A binder for this site on the attachment invasion locus protein (Ail) faces a mixed chemical problem: a largely nonpolar helix lies beside β-strands whose surface runs from valines, glycines and aromatic rings to a cluster of lysines. All structures and effects described here are model predictions, untested by experiment.

The target sequence is: MKWITTLAPLSLALSLGISVANAASDASNTVSFGYAQSTLKIDGEKIGKDNKGFNLKYRHELDSVLGIVASFTHTKQNYGMPGDSDGKRKVEYYSLMVGPSWRFNEFVSAYALIGATQGKSTHTKPRMVSNTVSKTSMGYGAGLQFNPVKHVAIDTAYEYAKIEDVKIGTWIVGVGYRF

The starting design, a 94-residue helical minibinder, is: QLYYLLIINVLYSESFEDPEDAIKFSKAFDKYVLENYGQTDESIAVLFLNKAFIIILQYEYEDEDEDEDEDEDEDEFDEYFEEFFEFFFYLLSQ

Computed backbone of the complex, before any changes:
Amino acid sequence: MKWITTLAPLSLALSLGISVANAASDASNTVSFGYAQSTLKIDGEKIGKDNKGFNLKYRHELDSVLGIVASFTHTKQNYGMPGDSDGKRKVEYYSLMVGPSWRFNEFVSAYALIGATQGKSTHTKPRMVSNTVSKTSMGYGAGLQFNPVKHVAIDTAYEYAKIEDVKIGTWIVGVGYRF
Amino acid sequence: QLYYLLIINVLYSESFEDPEDAIKFSKAFDKYVLENYGQTDESIAVLFLNKAFIIILQYEYEDEDEDEDEDEDEDEFDEYFEEFFEFFFYLLSQ
Repeated sequence: MKWITTLAPLSLALSLGISVANAASDASNTVSFGYAQSTLKIDGEKIGKDNKGFNLKYRHELDSVLGIVASFTHTKQNYGMPGDSDGKRKVEYYSLMVGPSWRFNEFVSAYALIGATQGKSTHTKPRMVSNTVSKTSMGYGAGLQFNPVKHVAIDTAYEYAKIEDVKIGTWIVGVGYRF
Repeated sequence: QLYYLLIINVLYSESFEDPEDAIKFSKAFDKYVLENYGQTDESIAVLFLNKAFIIILQYEYEDEDEDEDEDEDEDEFDEYFEEFFEFFFYLLSQ
């Protein structure tokens, strides 16, 4: 089933995050879920509509200042094919990133991320086998986490990747639970 | 531990052929956690993650149902995110 291939890496990431979380005694772990929107460009020209999707993050604070963040993002967009009313094209972006975080005070933190990104393009026709092309590259990002109260996180971030000739900028806004 | 139960729930949901059945199973998991573990930091984090998982399934399932609604560029993702925010606020008010 194609929809479950996204879940296996997520399961592995959760297992690793759980092991780290069990070592902490104070509110030092945050899980977050957010909205993500990617703009794809070639030579400064936007190609198509923005991709939409989600972001999932885990943060573990090692001390009062430093921590680590892991981030997973998936966005997609579907298109019809000009001149072929039955054909469809799906464009997807994935990222899996990690990096350090810095807590400035009880309300504000920042983080920087680097990792792998992947762009996929799938052409599907009703009576034919789907064709998929995928390419992987490096990407990086940065973001802020706000904690208006102890258990609440508000997350905002931006990721950038260049996959072959395509430049992909993705902004993220989400909420999280810190514990 | 509840995190292991969450991981098992996610993996078992991958075995369903119909994504809608996976969603139903995951909603039953929410009820199980609430009834058996109460309100702890661990259970709240697990419920948060499982709700995110349900929304991800709905997002992926919508894609499989494909759709001819070319005139409706608005997708339902804003509604899923509103639902998640309402759930999150409710969970924190407990």

Each mutant is compared with its parent, the best design up to that point. Mutations always refer to the binder.

F53Y+Y59F+F81M alters three aromatics: F53 grazes target L7, Y59 hydrogen-bonds to the backbone of target K52 and K76, and F81 covers target G34 and Y35. With these mutations, the predicted association seems to hold, and the parent stays. Binder Y53 has no stable contact, F59 keeps its packing without the hydroxyl's bonds, and M81 covers the old patch plus target F33. Retained packing may be enough here.

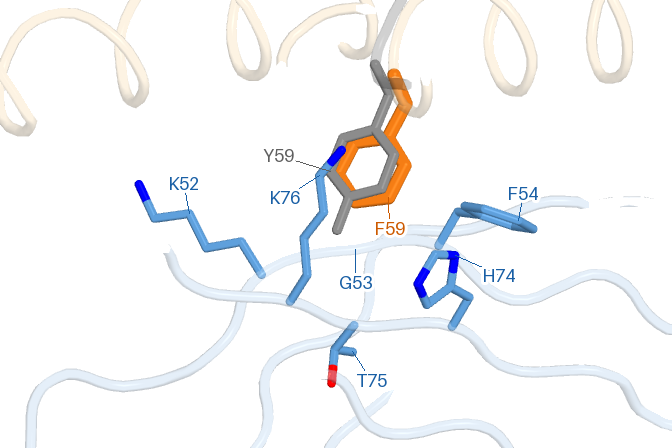
Y59F is shown near target K52, F54, H74 and K76, with the old side chain gray, the new one orange and target residues blue. Only one of the repeated predictions is pictured each time, with dashes for its possible hydrogen bonds; the text goes by what most predictions agree on, which may be fewer bonds.

In E14L+F16L+F77D, E14 starts against target I4 and L7, F16 brushes target W3, and F77 lies on target Y35, G53 and F54. The prediction flags a possible no-op for affinity, so the parent is kept. Binder L14 meets target W3 and L7, L16 stays marginal, and D77 disengages. A new salt bridge from binder E60 to target K76 may help offset the lost ring.

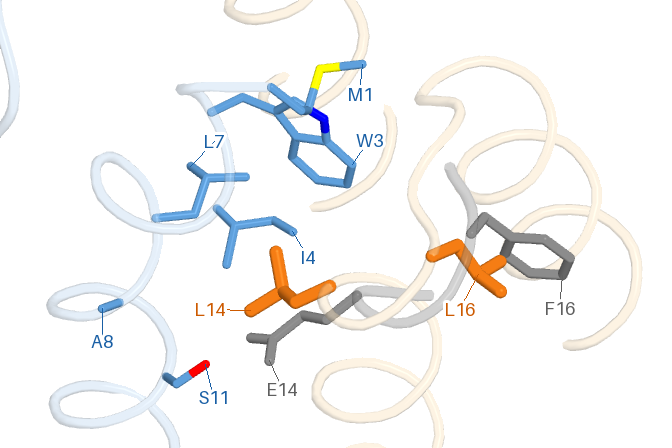
E14L and F16L are shown with target W3, I4, L7 and A8.

E14R+F48K+I56L+L57E changes E14 along with three residues of helix 3: F48 spans target V31 to F33, V175 and G176, I56 touches target L10, F33 and F54, and L57 meets target W3. When you put these into the binder, predicted affinity falls sharply. No reliable pose emerges. A lysine in the nonpolar seat of F48 is a plausible cause, though it is not isolated.

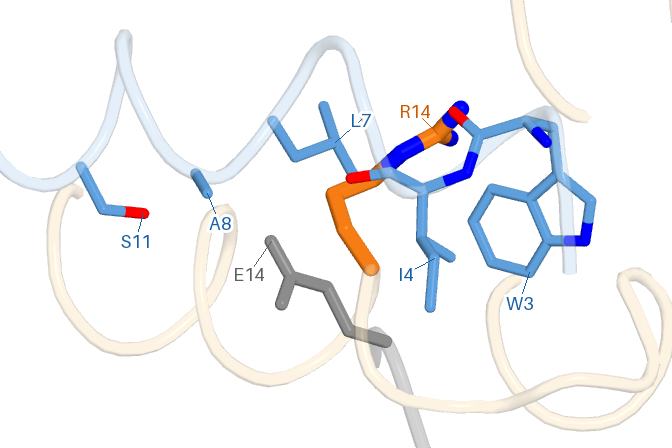
E14R is laid onto the parent's pose near target W3, I4 and L7.

Y3F+I7L+E14L modifies helix 1, where Y3 touches target I18 and F179, I7 touches target S15 and I18, and E14 touches target I4 and L7. Compared with the parent, it is predicted to preserve affinity, and it is not adopted. Binder F3 adds target A21 and N22, position 7 keeps its partners, and position 14 trades target I4 for W3. Extra hydrophobicity alone seems to buy little here.

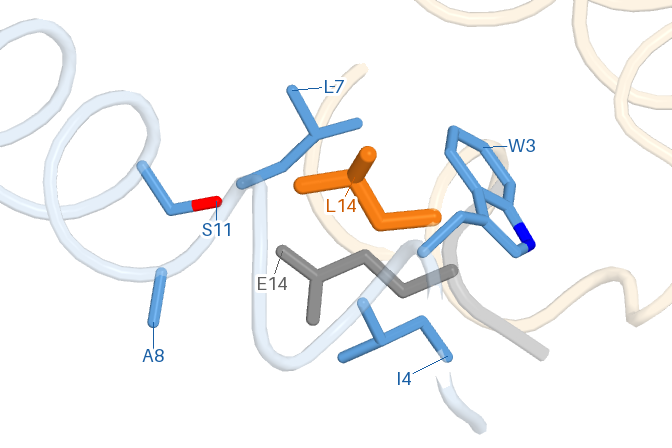
E14L is shown beside target W3, I4, L7 and S11.

P19N+D41K+F88N replaces P19, which rests on target W3, D41, which hydrogen-bonds to target Y177, and F88, which covers target V152 and V175 to Y177. This mutant is predicted to bind worse. Its pose is uncertain, but losing the hydrogen bond or the broad ring contact could account for the decline.

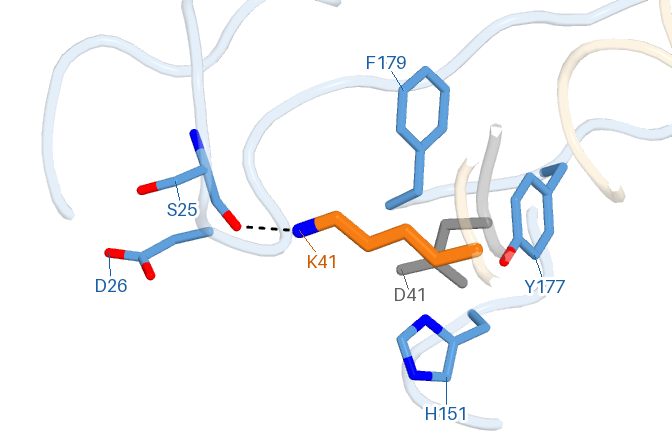
D41K is shown near target H151, Y177 and F179.

F48Y+Y59F+F85R changes F48 in the middle of the strand contact, Y59 beside target K52 and K76, and F85 on target V175. Applied to the parent, it disfavors binding in the model. The binder cannot be placed with confidence. Since Y59F was tolerated in another combination, suspicion falls on the hydroxyl and the charge brought near target V175.

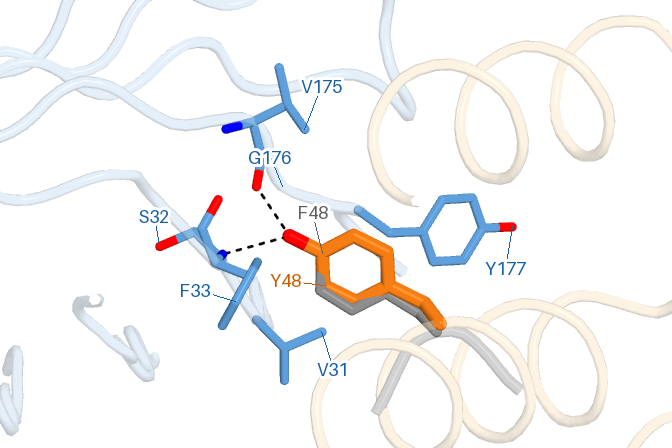
F48Y is shown with target V31, F33, V175 and Y177.

F16Y+I55R replaces F16, in glancing contact with target W3, and I55, which sits on target F33. With this pair, the modelled association seems to deteriorate. There is no dependable pose to inspect, but putting a charge in place of a packed isoleucine looks costlier than changing a peripheral ring.

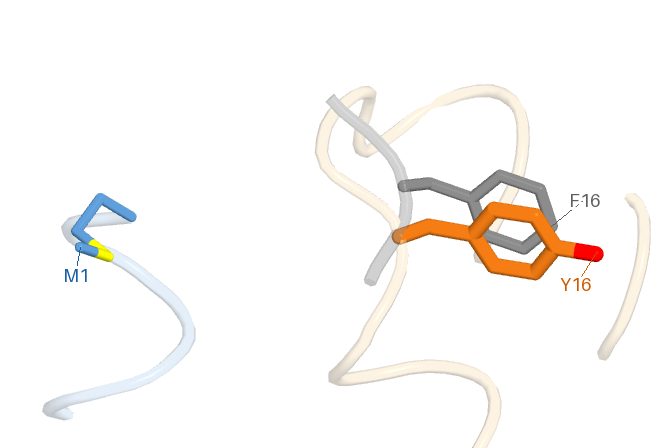
F16Y is shown near target M1.

F16S+F88Y shrinks that same loop residue and adds a hydroxyl to the ring over target V152 and V175 to Y177. The prediction flags a possible affinity gain, and this becomes the parent. Binder S16 makes no lasting contact, while Y88 lies on target V175 and G176 and hydrogen-bonds to the G176 backbone. Glycine leaves its backbone accessible, which may suit tyrosine, although helix 1 contacts also shift and F16S may contribute.

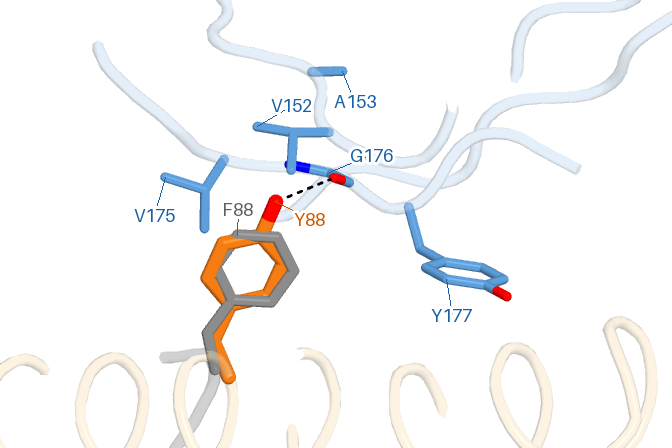
F88Y is shown with target V152, V175, G176 and Y177.

In Y3F+I7A+S15D+P19L, Y3 starts on target I18 and S19 and I7 on target L12 and S15, while binder S15 and P19 have no stable partners in this parent. When you put these in, predicted affinity rises, and all four are carried forward. Binder F3 reaches target F179 and hydrogen-bonds through its backbone to target S15, A7 retains target L12, and D15 and L19 stay free. Binder Y4 and L11 gain contacts with target L16 and L12, suggesting that the small alanine lets the helices fit more closely.

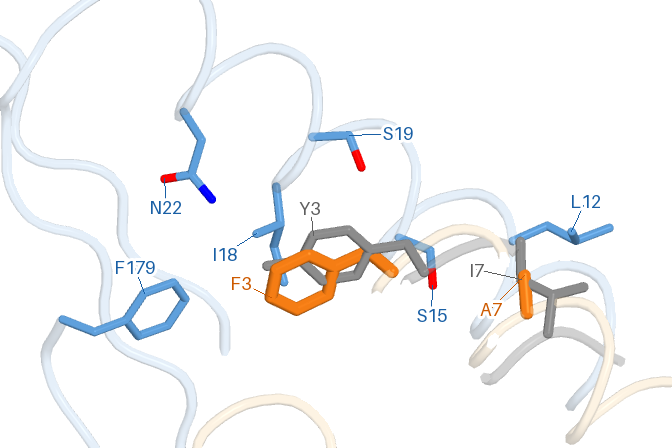
Y3F and I7A are shown with target L12, S15, I18 and F179.

A45I+E60D+F84R+L92F changes A45 on target Y177 and F179, E60 hydrogen-bonded to target H74, F84 on target F33, and L92 on target V152 and Y177. Compared with the parent, it is predicted to reduce affinity greatly. The pose shifts: binder I45 keeps its partners, but D60 loses the hydrogen bond, R84 disengages, and F92 retains only target Y177. The shortened acid and the lost ring are both likely contributors.

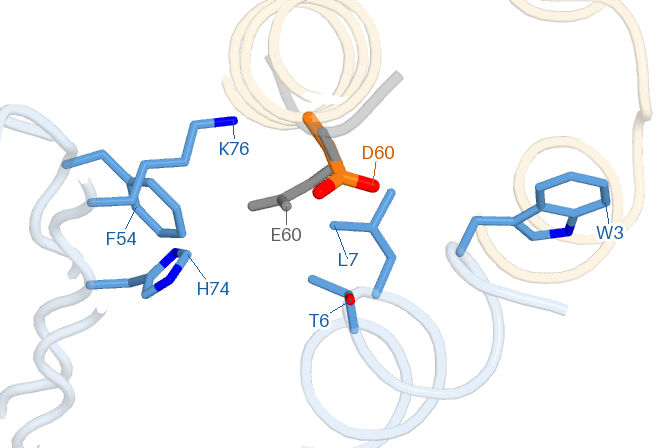
E60D is shown near target W3, H74 and K76.

E74D+F77D+Y88F alters E74, salt-bridged to target K52, F77, lying on target Y35, K52 and G53, and Y88, bonded to target G176. This mutant is predicted to bind far worse. Both aspartates only skim target K52, and binder F88 packs without the hydrogen bond. Acid near a lysine apparently cannot replace those specific contacts.

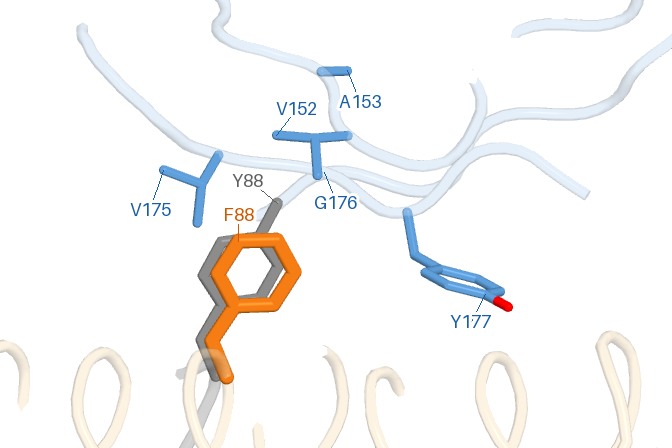
Y88F is shown with target V152, V175 and G176.

F77D+Y88F removes the same ring from target Y35 and the same hydroxyl from target G176, leaving binder E74 intact. Applied to the parent, it strongly disfavors predicted binding, so E74D is not needed for a large loss. Binder D77 has no stable partner, F88 lacks the backbone bond, and the E74 salt bridge disappears anyway. The starting design tolerated D77 alongside F88 in an earlier mutant, so the cost seems to depend on context in a way the contacts do not fully explain.

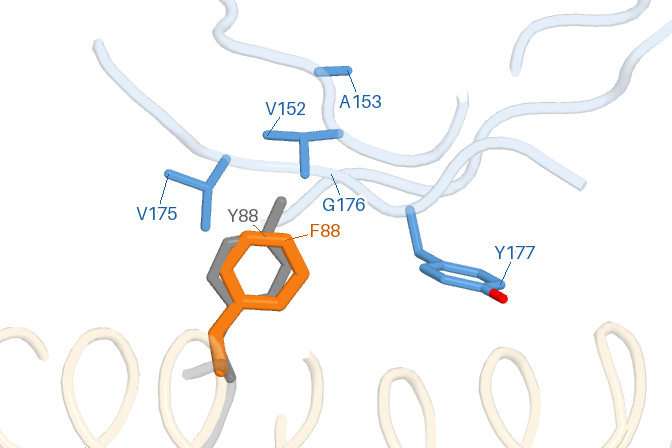
Y88F is shown beside target V152, A153 and V175 to Y177.

I56W+F81E replaces I56, against target L7, F33 and F54, and F81, across target F33 to Y35 and F54. With this pair, the computed association seems to deteriorate severely. Binder W56 adds target N55, L56, F72 and H74, but E81 leaves the interface. Either the charge is unwelcome on this aromatic patch or tryptophan's bulk disturbs the fit, and possibly both.

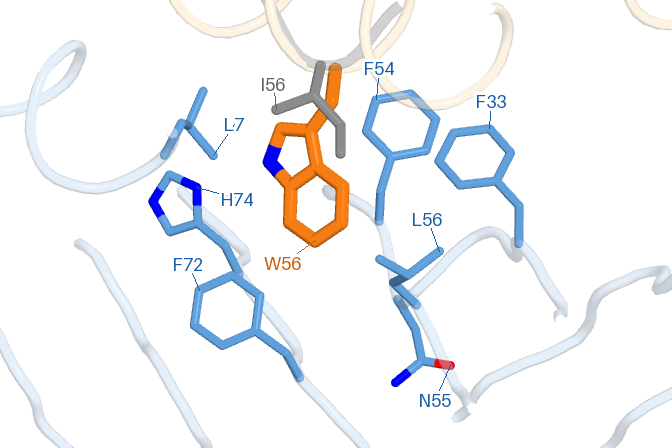
I56W is shown among target F33, F54, F72 and H74.

In Q1N+L6F+F85L, Q1 starts without a stable contact, L6 grazes target S15, and F85 rests on target V175. The prediction flags a possible affinity gain, making this the parent. Binder N1 hydrogen-bonds to target S19, F6 stays marginal, L85 keeps target V175, and F77 adds target F33 and F54. The new bond and the repacking may both help, though some contacts elsewhere are lost.

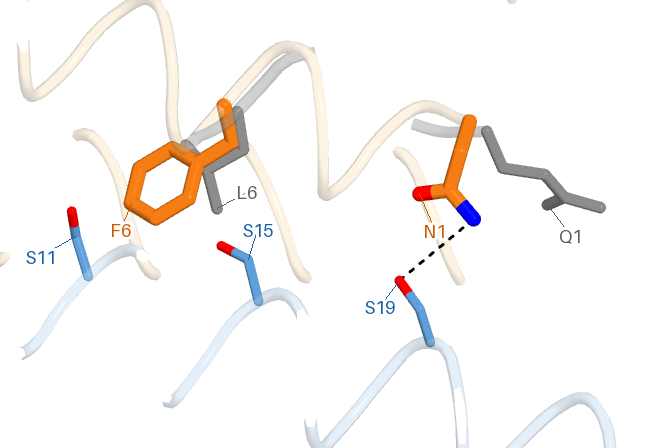
Q1N and L6F are shown with target S11, S15 and S19.

A52L+E74W enlarges A52, which faces target F33, and replaces E74, now salt-bridged to target K49 and backbone-bonded to target K52. When you put these in, predicted affinity falls steeply. Binder L52 still meets target F33, and W74 spreads over target N51 to G53, K76 and Q77, while D41 swaps its hydrogen bond from target Y177 to H151. Crowding at position 52 or the lost charge pair may outweigh the added surface.

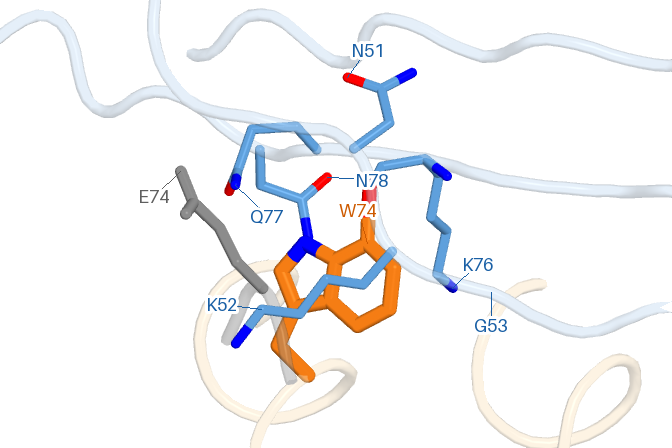
E74W is shown near target N51, K52 and K76, with the parent laid onto the mutant's pose.

Y59E+E64I+E68K changes Y59, bonded to the backbone of target K52 and lying on target G53 and K76, plus E64 on target W3 and E68 at the fringe of target K88. Compared with the parent, it is predicted to reduce affinity. Binder E59 forms a salt bridge with target K76, but I64 and K68 make little or no contact, and E60 loses its bond to target H74. One charge pair probably does not repay those losses.

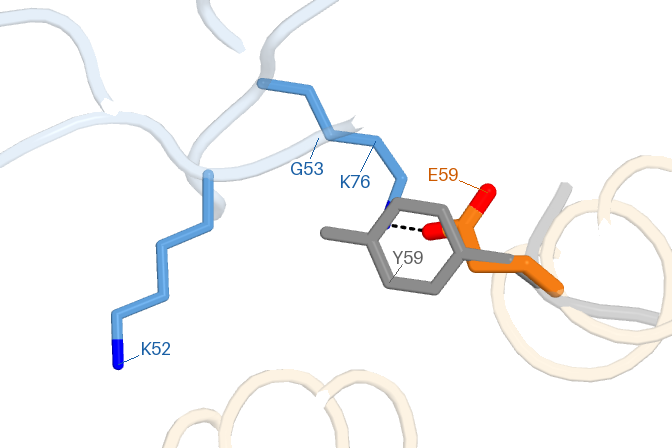
Y59E is shown with target K52, G53 and K76.

The best design combines F16S+F88Y, Y3F+I7A+S15D+P19L and Q1N+L6F+F85L. It is predicted to bind far better than the start, with a confidently modelled interface.

Its sequence is: NLFYLFAINVLYSEDSEDLEDAIKFSKAFDKYVLENYGQTDESIAVLFLNKAFIIILQYEYEDEDEDEDEDEDEDEFDEYFEEFLEFYFYLLSQ

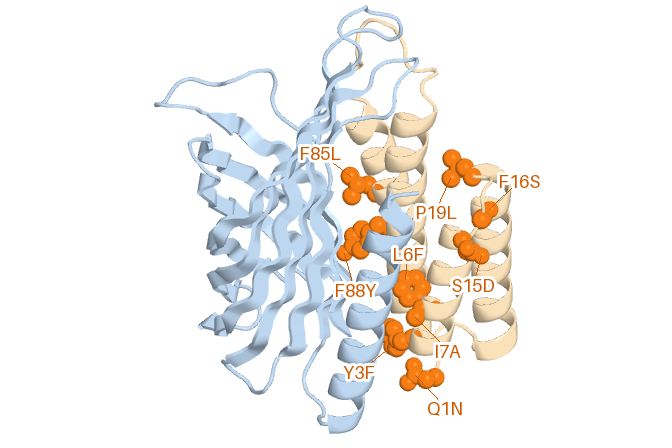
The final complex is shown with the target pale blue, the binder pale orange and side chains that differ from the start as orange spheres.

The predictions favor a continuous nonpolar face over target F33, Y35, F54 and V175. Binder F48, A52, I55 and I56 supply it from helix 3, and F77, F81, F84, L85 and L92 from helix 4. Leucine suffices at position 85, while tyrosine at 88 adds a bond to the target backbone. Along the target helix, the favored combination has a hydrogen-bonding N1, an aromatic F3 and a small A7, though no mutation was tried alone.

At the rim, the models favor keeping binder D41 on target Y177, a glutamate at 60 long enough to reach target H74, a ring at 59, and acids at 63, 74 and 78 facing the target lysines. They argue against charges in the nonpolar face, with position 77 tolerating one in only a single background. They also give no support to adding bulk at 52, 56 or 74: mutants with tryptophans that touched more of the target were still predicted to bind far worse.